The target is a bacterial STAS/SEC14 domain-containing protein.

Target sequence: MPITSHIDKAKDLTIFKVTGVLSFDIALPVVKAFYDGDPTMHVLWDLTDTTDVQFTSEEVLSIVRFKPRYEGKRDLGKTAFVAQKDVLFGLSRMFEIQSGIEEAPYPIMVFRSLYEAHQWLDES

Starting binder sequence: SYGEQLKDQIINLGRSLAEQPIPNDRTANILKLIRETIEDMSKYFSKDQLREMRDFFSDFYEKAKDPLVKQRAKDVVDLLEKLIAQ

The predicted pose of the binder on its target:
Amino acid sequence: MPITSHIDKAKDLTIFKVTGVLSFDIALPVVKAFYDGDPTMHVLWDLTDTTDVQFTSEEVLSIVRFKPRYEGKRDLGKTAFVAQKDVLFGLSRMFEIQSGIEEAPYPIMVFRSLYEAHQWLDES
Amino acid sequence: SYGEQLKDQIINLGRSLAEQPIPNDRTANILKLIRETIEDMSKYFSKDQLREMRDFFSDFYEKAKDPLVKQRAKDVVDLLEKLIAQ
Repeated sequence: MPITSHIDKAKDLTIFKVTGVLSFDIALPVVKAFYDGDPTMHVLWDLTDTTDVQFTSEEVLSIVRFKPRYEGKRDLGKTAFVAQKDVLFGLSRMFEIQSGIEEAPYPIMVFRSLYEAHQWLDES
Repeated sequence: SYGEQLKDQIINLGRSLAEQPIPNDRTANILKLIRETIEDMSKYFSKDQLREMRDFFSDFYEKAKDPLVKQRAKDVVDLLEKLIAQ
């Protein structure tokens, strides 16, 4: 319930909207369900109504390292994060950087606006 | 606190850079991004948190062998020392 999903089939895009607190215990089941199902090529995490992000460093690593288990499901699929609040933007940015270190097989980018994120997701 | 979360994540990023076999040009680019993130989030850090990060990246700097990586690590240390001095 703190995370709602919407699928835009025309764009092959799933939008996860987070209201309230985003934490490991809330995020992990959503990520698992997405990959265990029929995942879309692209994902947008909408944190514009998120009040806080609470992950330990070990929990961040667990999420980053969990995704390679589904290698091949979204090859080159884009993942966007949208956060307006400075601290949420910074935490999302660090997640993006950590994912790059672990050589995630898909691009991740962080934006301050939904408009910019959708522009990037729509690029070929 | 946000400062503590941010500091822990930044140090963990640095630790991951030291542990993974990452090309030097990518390591240098990531250190540049780390510096930018520290600067952007600077208002959230206490002096003690800045000193913890400074100590970590000073050690990273001393151990770095590639000239570009070493310069980028020094840029992180220089920013942190500037913020501590404020």

Every complex discussed here is a computed model, and every binding outcome is a prediction drawn from such models, not a measurement.

## Trial 1: Gln9 to Ala

Q: Binder Gln9 sits in helix 1. Its side chain hydrogen-bonds to the backbone of target Phe55 and packs against target Ser57 and Met94. Is it true that the mutation Gln9 to Ala would leave binding to the target unaffected?

A: No, binding is predicted to drop. The model does not place Ala9 confidently, so no new contacts can be read. A likely reason is that alanine is too short and nonpolar to replace glutamine's hydrogen bond. The starting design remains the running best.

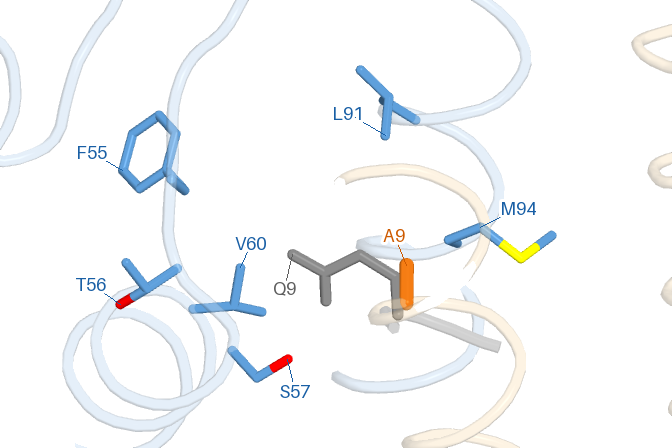
Gln9 to Ala in close-up, with the old side chain gray, the new one orange and target residues, including Phe55, Ser57 and Met94, blue. Throughout, dashed lines are the polar contacts of just the one model drawn; some don't hold up in repeat predictions, and the text doesn't count them.

## Trial 2: Gln5 to Glu with Gln9 to Ala

Q: Now Gln9 to Ala returns with a second helix 1 mutation, Gln5 to Glu. Gln5 only grazes target Val53, Gln54, Phe55 and Leu91; Gln9 has the contacts just described. Sort the pair into one of three bins: stronger binder, weaker binder, or no change.

A: Weaker binder, by a large predicted margin. Neither new side chain is placed confidently. Since Gln9 to Ala alone is predicted to cost less, Glu5 probably adds harm of its own, perhaps because a negative charge suits nonpolar Val53, Phe55 and Leu91 poorly. The running best is unchanged.

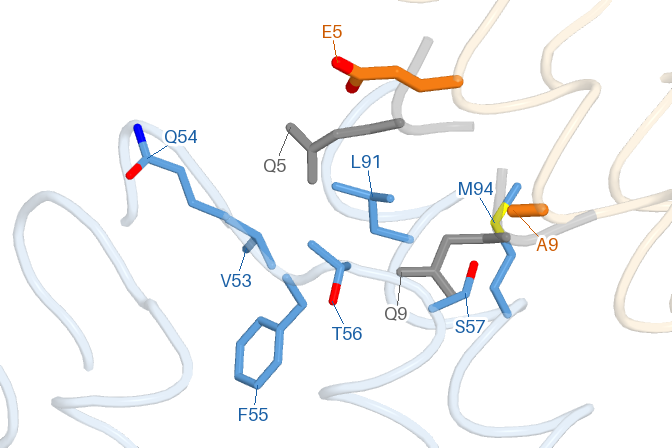
Gln5 to Glu and Gln9 to Ala, with target Val53, Phe55, Ser57 and Met94 among the residues shown.

## Trial 3: Gln20 to Glu

Q: Gln20 lies in the loop after helix 1 and packs on target Ile101. Is the Gln20 to Glu variant predicted to bind the target more strongly?

A: No, it is predicted to bind much more weakly. Glu20 has no reliable placement in the model. The mutation swaps a neutral side chain for a negative one beside a greasy isoleucine, whose neighbor in the target chain, Glu102, is also negative; that is a plausible cause. The running best stays put.

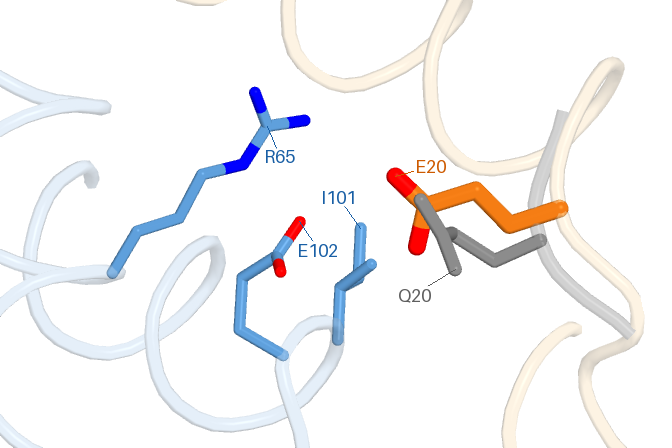
Gln20 to Glu, shown with target Arg65, Ile101 and Glu102.

## Trial 4: Gln5 to Asn

Q: Back to Gln5 in helix 1, with its faint contacts to target Val53, Gln54, Phe55 and Leu91. Is the Gln5 to Asn variant predicted to bind the target less well than the running best?

A: No, comparable binding is predicted. Asn5 makes only slight contact with target Phe55 and Thr56, while binder Met41 shifts from target Asp86 toward Val87 and Met94. Exchanging one weakly engaged neutral polar side chain for another probably changes little. The mutation is not carried forward.

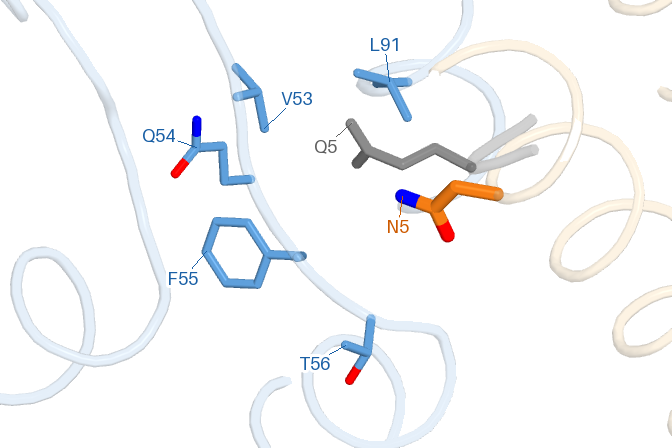
Gln5 to Asn, with target Val53, Gln54, Phe55, Thr56 and Leu91.

## Trial 5: Ser16 to Ile

Q: Ser16, in helix 1, hydrogen-bonds to target Gln98 and packs on target Ile101. Is it true that Ser16 to Ile would leave binding unaffected?

A: No, binding is predicted to drop sharply. Ile16 is not confidently placed. Isoleucine is bulkier than serine and cannot form a side-chain hydrogen bond, so losing the link to Gln98 may be part of the cost. The running best does not move.

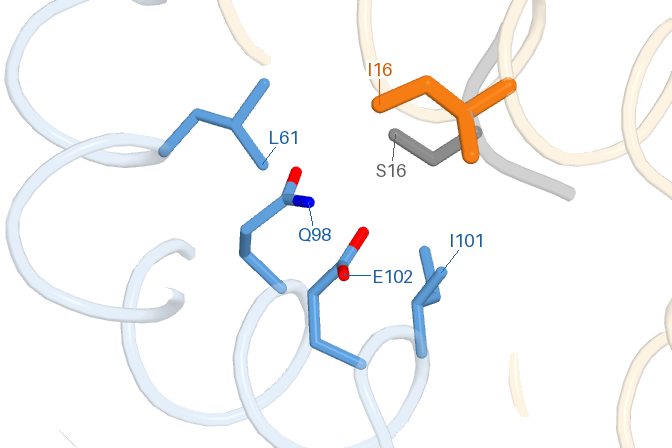
Ser16 to Ile, beside target Leu61, Gln98, Ile101 and Glu102.

## Trial 6: Asp8 to Phe with Leu33 to Glu

Q: Two mutations arrive together. Asp8, in helix 1, hydrogen-bonds through its backbone to target Ser57; Leu33, in helix 2, packs on target Ile97. Into which bin does the pair fall: stronger binder, weaker binder, or no change?

A: No change, according to the prediction. Phe8 merely brushes Ser57, while Glu33 still packs on Ile97 and gains a salt bridge with target Arg93. Elsewhere, Gln9 and Asn12 lose their packing on Ser57. Gains and losses may offset each other, but the pair cannot show what either mutation does alone. Neither is kept.

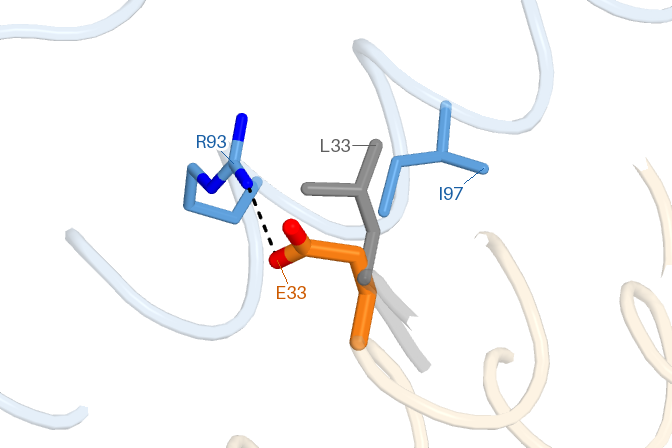
Leu33 to Glu, one of the paired mutations, with target Arg93 and Ile97.

## Trial 7: Ser16 to Asp

Q: Ser16 again, with its hydrogen bond to target Gln98 and its packing on target Ile101. Is the Ser16 to Asp variant predicted to bind the target more strongly?

A: No, it is predicted to bind more weakly. Asp16 lacks a confident placement. Aspartate is polar, as serine is, but it brings a negative charge to a stretch of target that includes Glu102, which may be unfavorable. Ser16 stays in the running best.

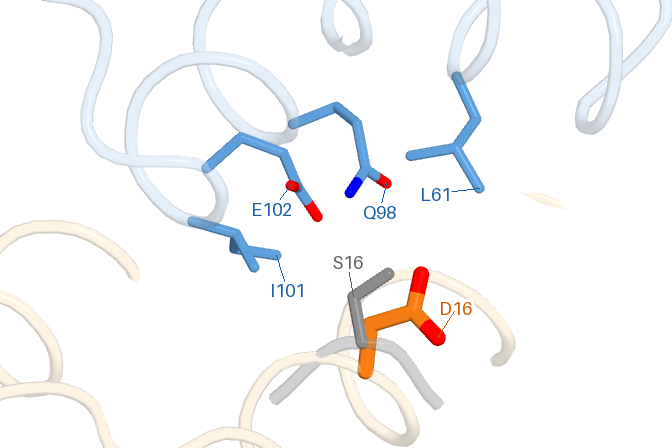
Ser16 to Asp, viewed with target Leu61, Gln98, Ile101 and Glu102.

## Trial 8: Ser16 to Val

Q: Here is another replacement for Ser16, whose contacts are still target Gln98 and Ile101. Is the Ser16 to Val variant predicted to bind less well than the running best?

A: Yes, much weaker binding is predicted. Val16 is not placed with confidence either. Like isoleucine, valine is bulkier than serine and offers no side-chain hydrogen bond, so the same explanation may apply. The running best is still the starting design.

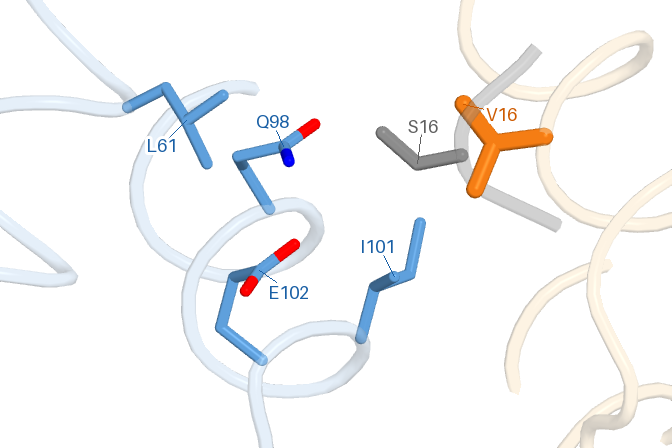
Ser16 to Val, with target Leu61, Gln98, Ile101 and Glu102.

## Trial 9: Gln5 to Met

Q: Gln5 returns, still only skimming target Val53, Gln54, Phe55 and Leu91. Is it true that Gln5 to Met would leave binding unaffected?

A: No, binding is predicted to rise, and by a large margin. Met5's own contacts remain light, with Val53, Gln54, Phe55 and Val87. Nearby, Gln9 gains a hydrogen bond to the backbone of target Thr56 and packing on Leu91. A nonpolar side chain probably suits this largely nonpolar patch better. Met5 joins the running best.

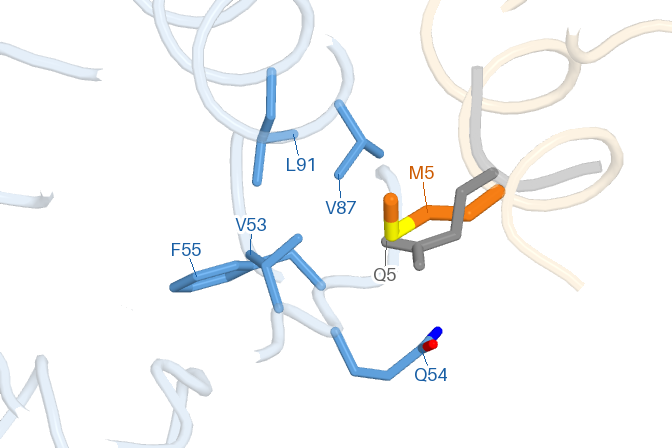
Gln5 to Met, with target Val53, Gln54, Phe55, Val87 and Leu91.

## Trial 10: Ile30 to Val

Q: Ile30, in helix 2, packs on target Ile101. Stronger binder, weaker binder, or no change: where does Ile30 to Val belong?

A: Weaker binder, with a large predicted loss. Yet Val30 still packs on Ile101, and Gln20 even gains a hydrogen bond to target Glu102. Valine is slightly smaller, but the contacts do not explain so large a drop. Ile30 stays.

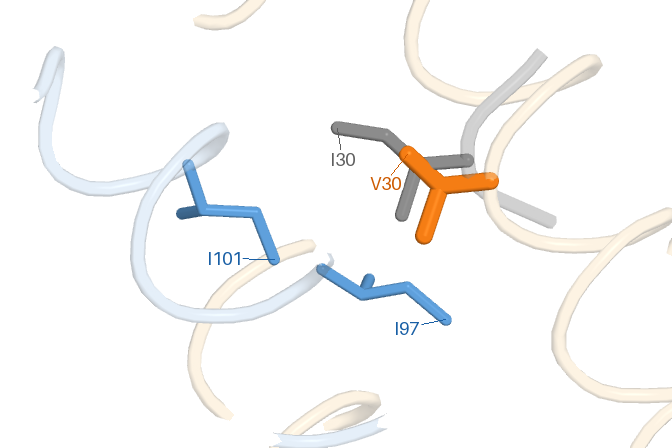
Ile30 to Val, next to target Ile97 and Ile101.

## Trial 11: Asp8 to Thr

Q: In the running best, helix 1 residue Asp8 has only marginal contact with target Ser57. Is the Asp8 to Thr variant predicted to bind more strongly?

A: No, it is predicted to bind far more weakly. Thr8 touches Ser57 just as lightly, so its own contacts explain nothing. Its neighbors do change: Leu6 loses packing on target Val87, and Gln9 loses its hydrogen bond to the backbone of Thr56 and its packing on Val60. Those losses may contribute. Asp8 stays.

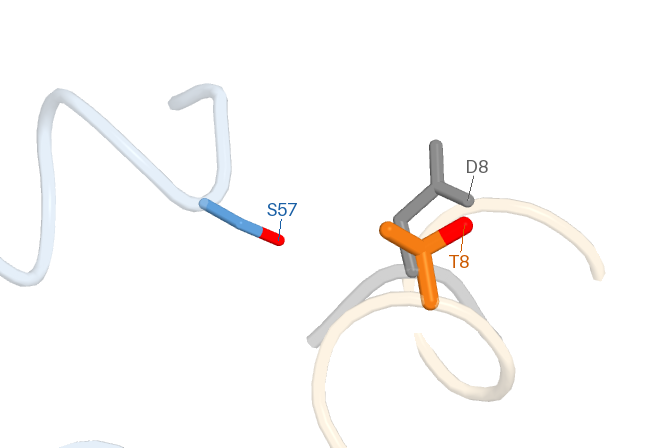
Asp8 to Thr, with target Ser57.

## Trial 12: Tyr44 to Lys

Q: Tyr44, in helix 2, packs on target Asp86 and Val87. Is the Tyr44 to Lys variant predicted to bind less well than the running best?

A: Yes, far weaker binding is predicted. Lys44 is not confidently placed. Its positive charge could in principle attract Asp86, but that does not rescue the prediction; losing a large aromatic surface against Val87 is the likelier problem. Tyr44 is retained.

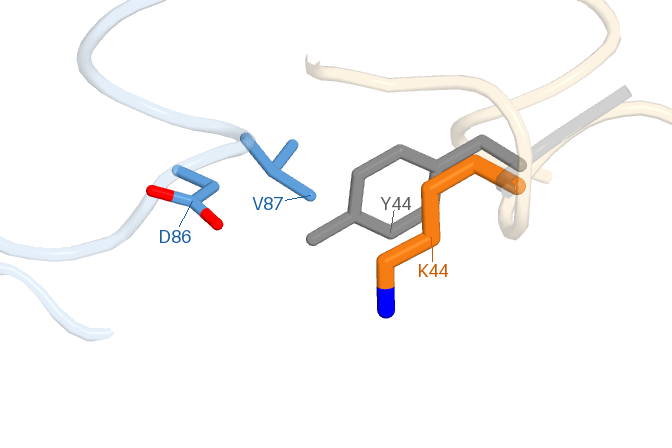
Tyr44 to Lys, with target Asp86 and Val87.

## Trial 13: Met41 to Leu

Q: Met41, also in helix 2, packs on target Asp86 and Gly90. Is it true that Met41 to Leu would leave binding unaffected?

A: No, binding is predicted to rise. Leu41 keeps the packing on Gly90 but not on Asp86, and Leu6 loses its contact with target Met94. The listed contacts therefore shrink and do not explain the gain; one can say only that the side chain stays nonpolar. Leu41 joins Met5 in the running best.

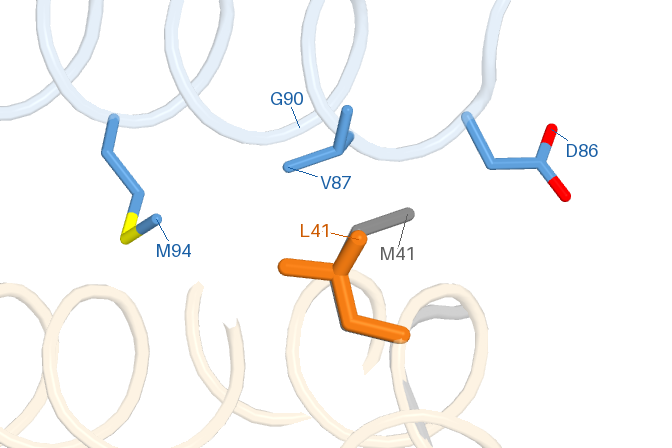
Met41 to Leu, with target Asp86, Val87, Gly90 and Met94.

## Trial 14: Gln20 to Met

Q: Loop residue Gln20 still packs on target Ile101. Which bin suits Gln20 to Met: stronger binder, weaker binder, or no change?

A: No change is predicted. Met20 packs on Ile101 just as Gln20 does. Both side chains are uncharged and similar in length, which may be why the swap is tolerated. The running best keeps Gln20.

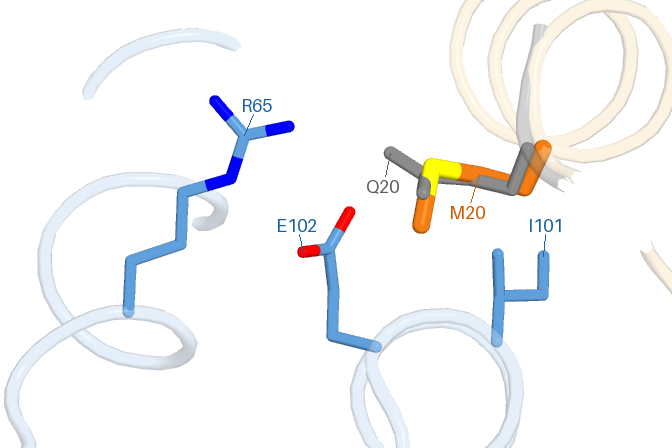
Gln20 to Met, with target Arg65, Ile101 and Glu102.

## Trial 15: Asn12 to Ser with Leu33 to Glu

Q: Another pair. Asn12, in helix 1, packs on target Ser57 and hydrogen-bonds to target Gln98; Leu33, in helix 2, packs on target Ile97. Is this double variant predicted to bind more strongly?

A: Yes, it is predicted to bind more strongly. Ser12 barely meets Ser57 and Gln98, while Glu33 still packs on Ile97. Met5 now packs on target Val53 and Gln54, though Gln9 loses its hydrogen bond to the backbone of Phe55. The firmer Met5 packing may help, but credit cannot be divided between the mutations. Both join the running best.

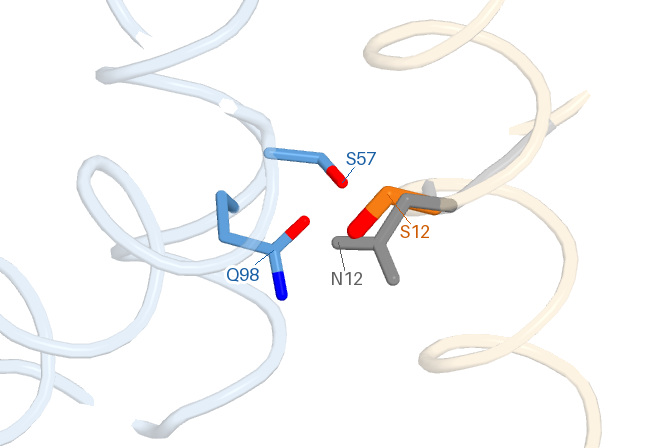
Asn12 to Ser, one of the paired mutations, with target Ser57 and Gln98.

## Trial 16: Leu13 to Glu with Arg26 to Leu

Q: Leu13, in helix 1, packs on target Met94, Ile97 and Gln98. Arg26, in helix 2, lightly touches target Gly100 and Ile101. Is the variant carrying both Leu13 to Glu and Arg26 to Leu predicted to bind less well than the running best?

A: Yes, far weaker binding is predicted. Neither new side chain is placed confidently. Putting a charge where Leu13 meets Met94 and Ile97 is a plausible cause, but the trial does not separate the two mutations. Both are left out.

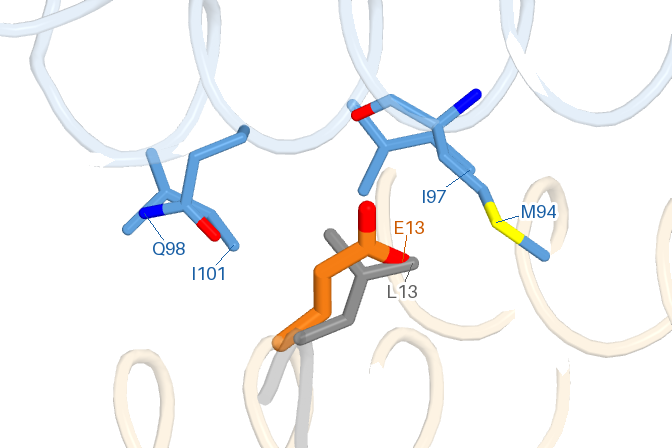
Leu13 to Glu, one of the paired mutations, with target Met94, Ile97, Gln98 and Ile101.

## The final design

The best design overall carries Gln5 to Met, Asn12 to Ser, Leu33 to Glu and Met41 to Leu, and is predicted to bind far more strongly than the start.

Final binder sequence: SYGEMLKDQIISLGRSLAEQPIPNDRTANILKEIRETIEDLSKYFSKDQLREMRDFFSDFYEKAKDPLVKQRAKDVVDLLEKLIAQ

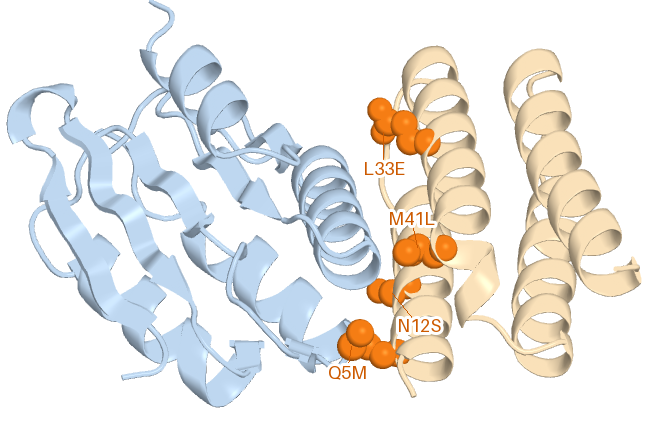
The whole final complex, with the target pale blue, the binder pale orange and the changed side chains as orange spheres.

## What this target wants from a binder

The predictions favor a mostly nonpolar helix 1 face with a few well-placed polar groups. At position 5, methionine is favored near Val53, Gln54 and Phe55; asparagine is neutral, and glutamate looks harmful. Position 9 favors glutamine, which can hydrogen-bond to the target's backbone. Position 16 favors small, polar, uncharged serine over isoleucine, valine or aspartate. Leu13 packs on Met94 and Ile97, and a charge there is a risk, though it was tested only in a pair.

In the loop, position 20 is predicted to accept glutamine or methionine against Ile101, but not glutamate. In helix 2, the predictions favor isoleucine at 30, leucine at 41 and an aromatic tyrosine at 44, against Val87. Glutamate at 33 is compatible with good predicted binding, but its own effect, like that of serine at 12, is unresolved. Position 8 is also uncertain: threonine looks costly, while phenylalanine was neutral only alongside another mutation.

Above all, the predictions advise against placing negative charge near Ile101 and against giving up Tyr44's aromatic ring or Gln9's hydrogen bonding.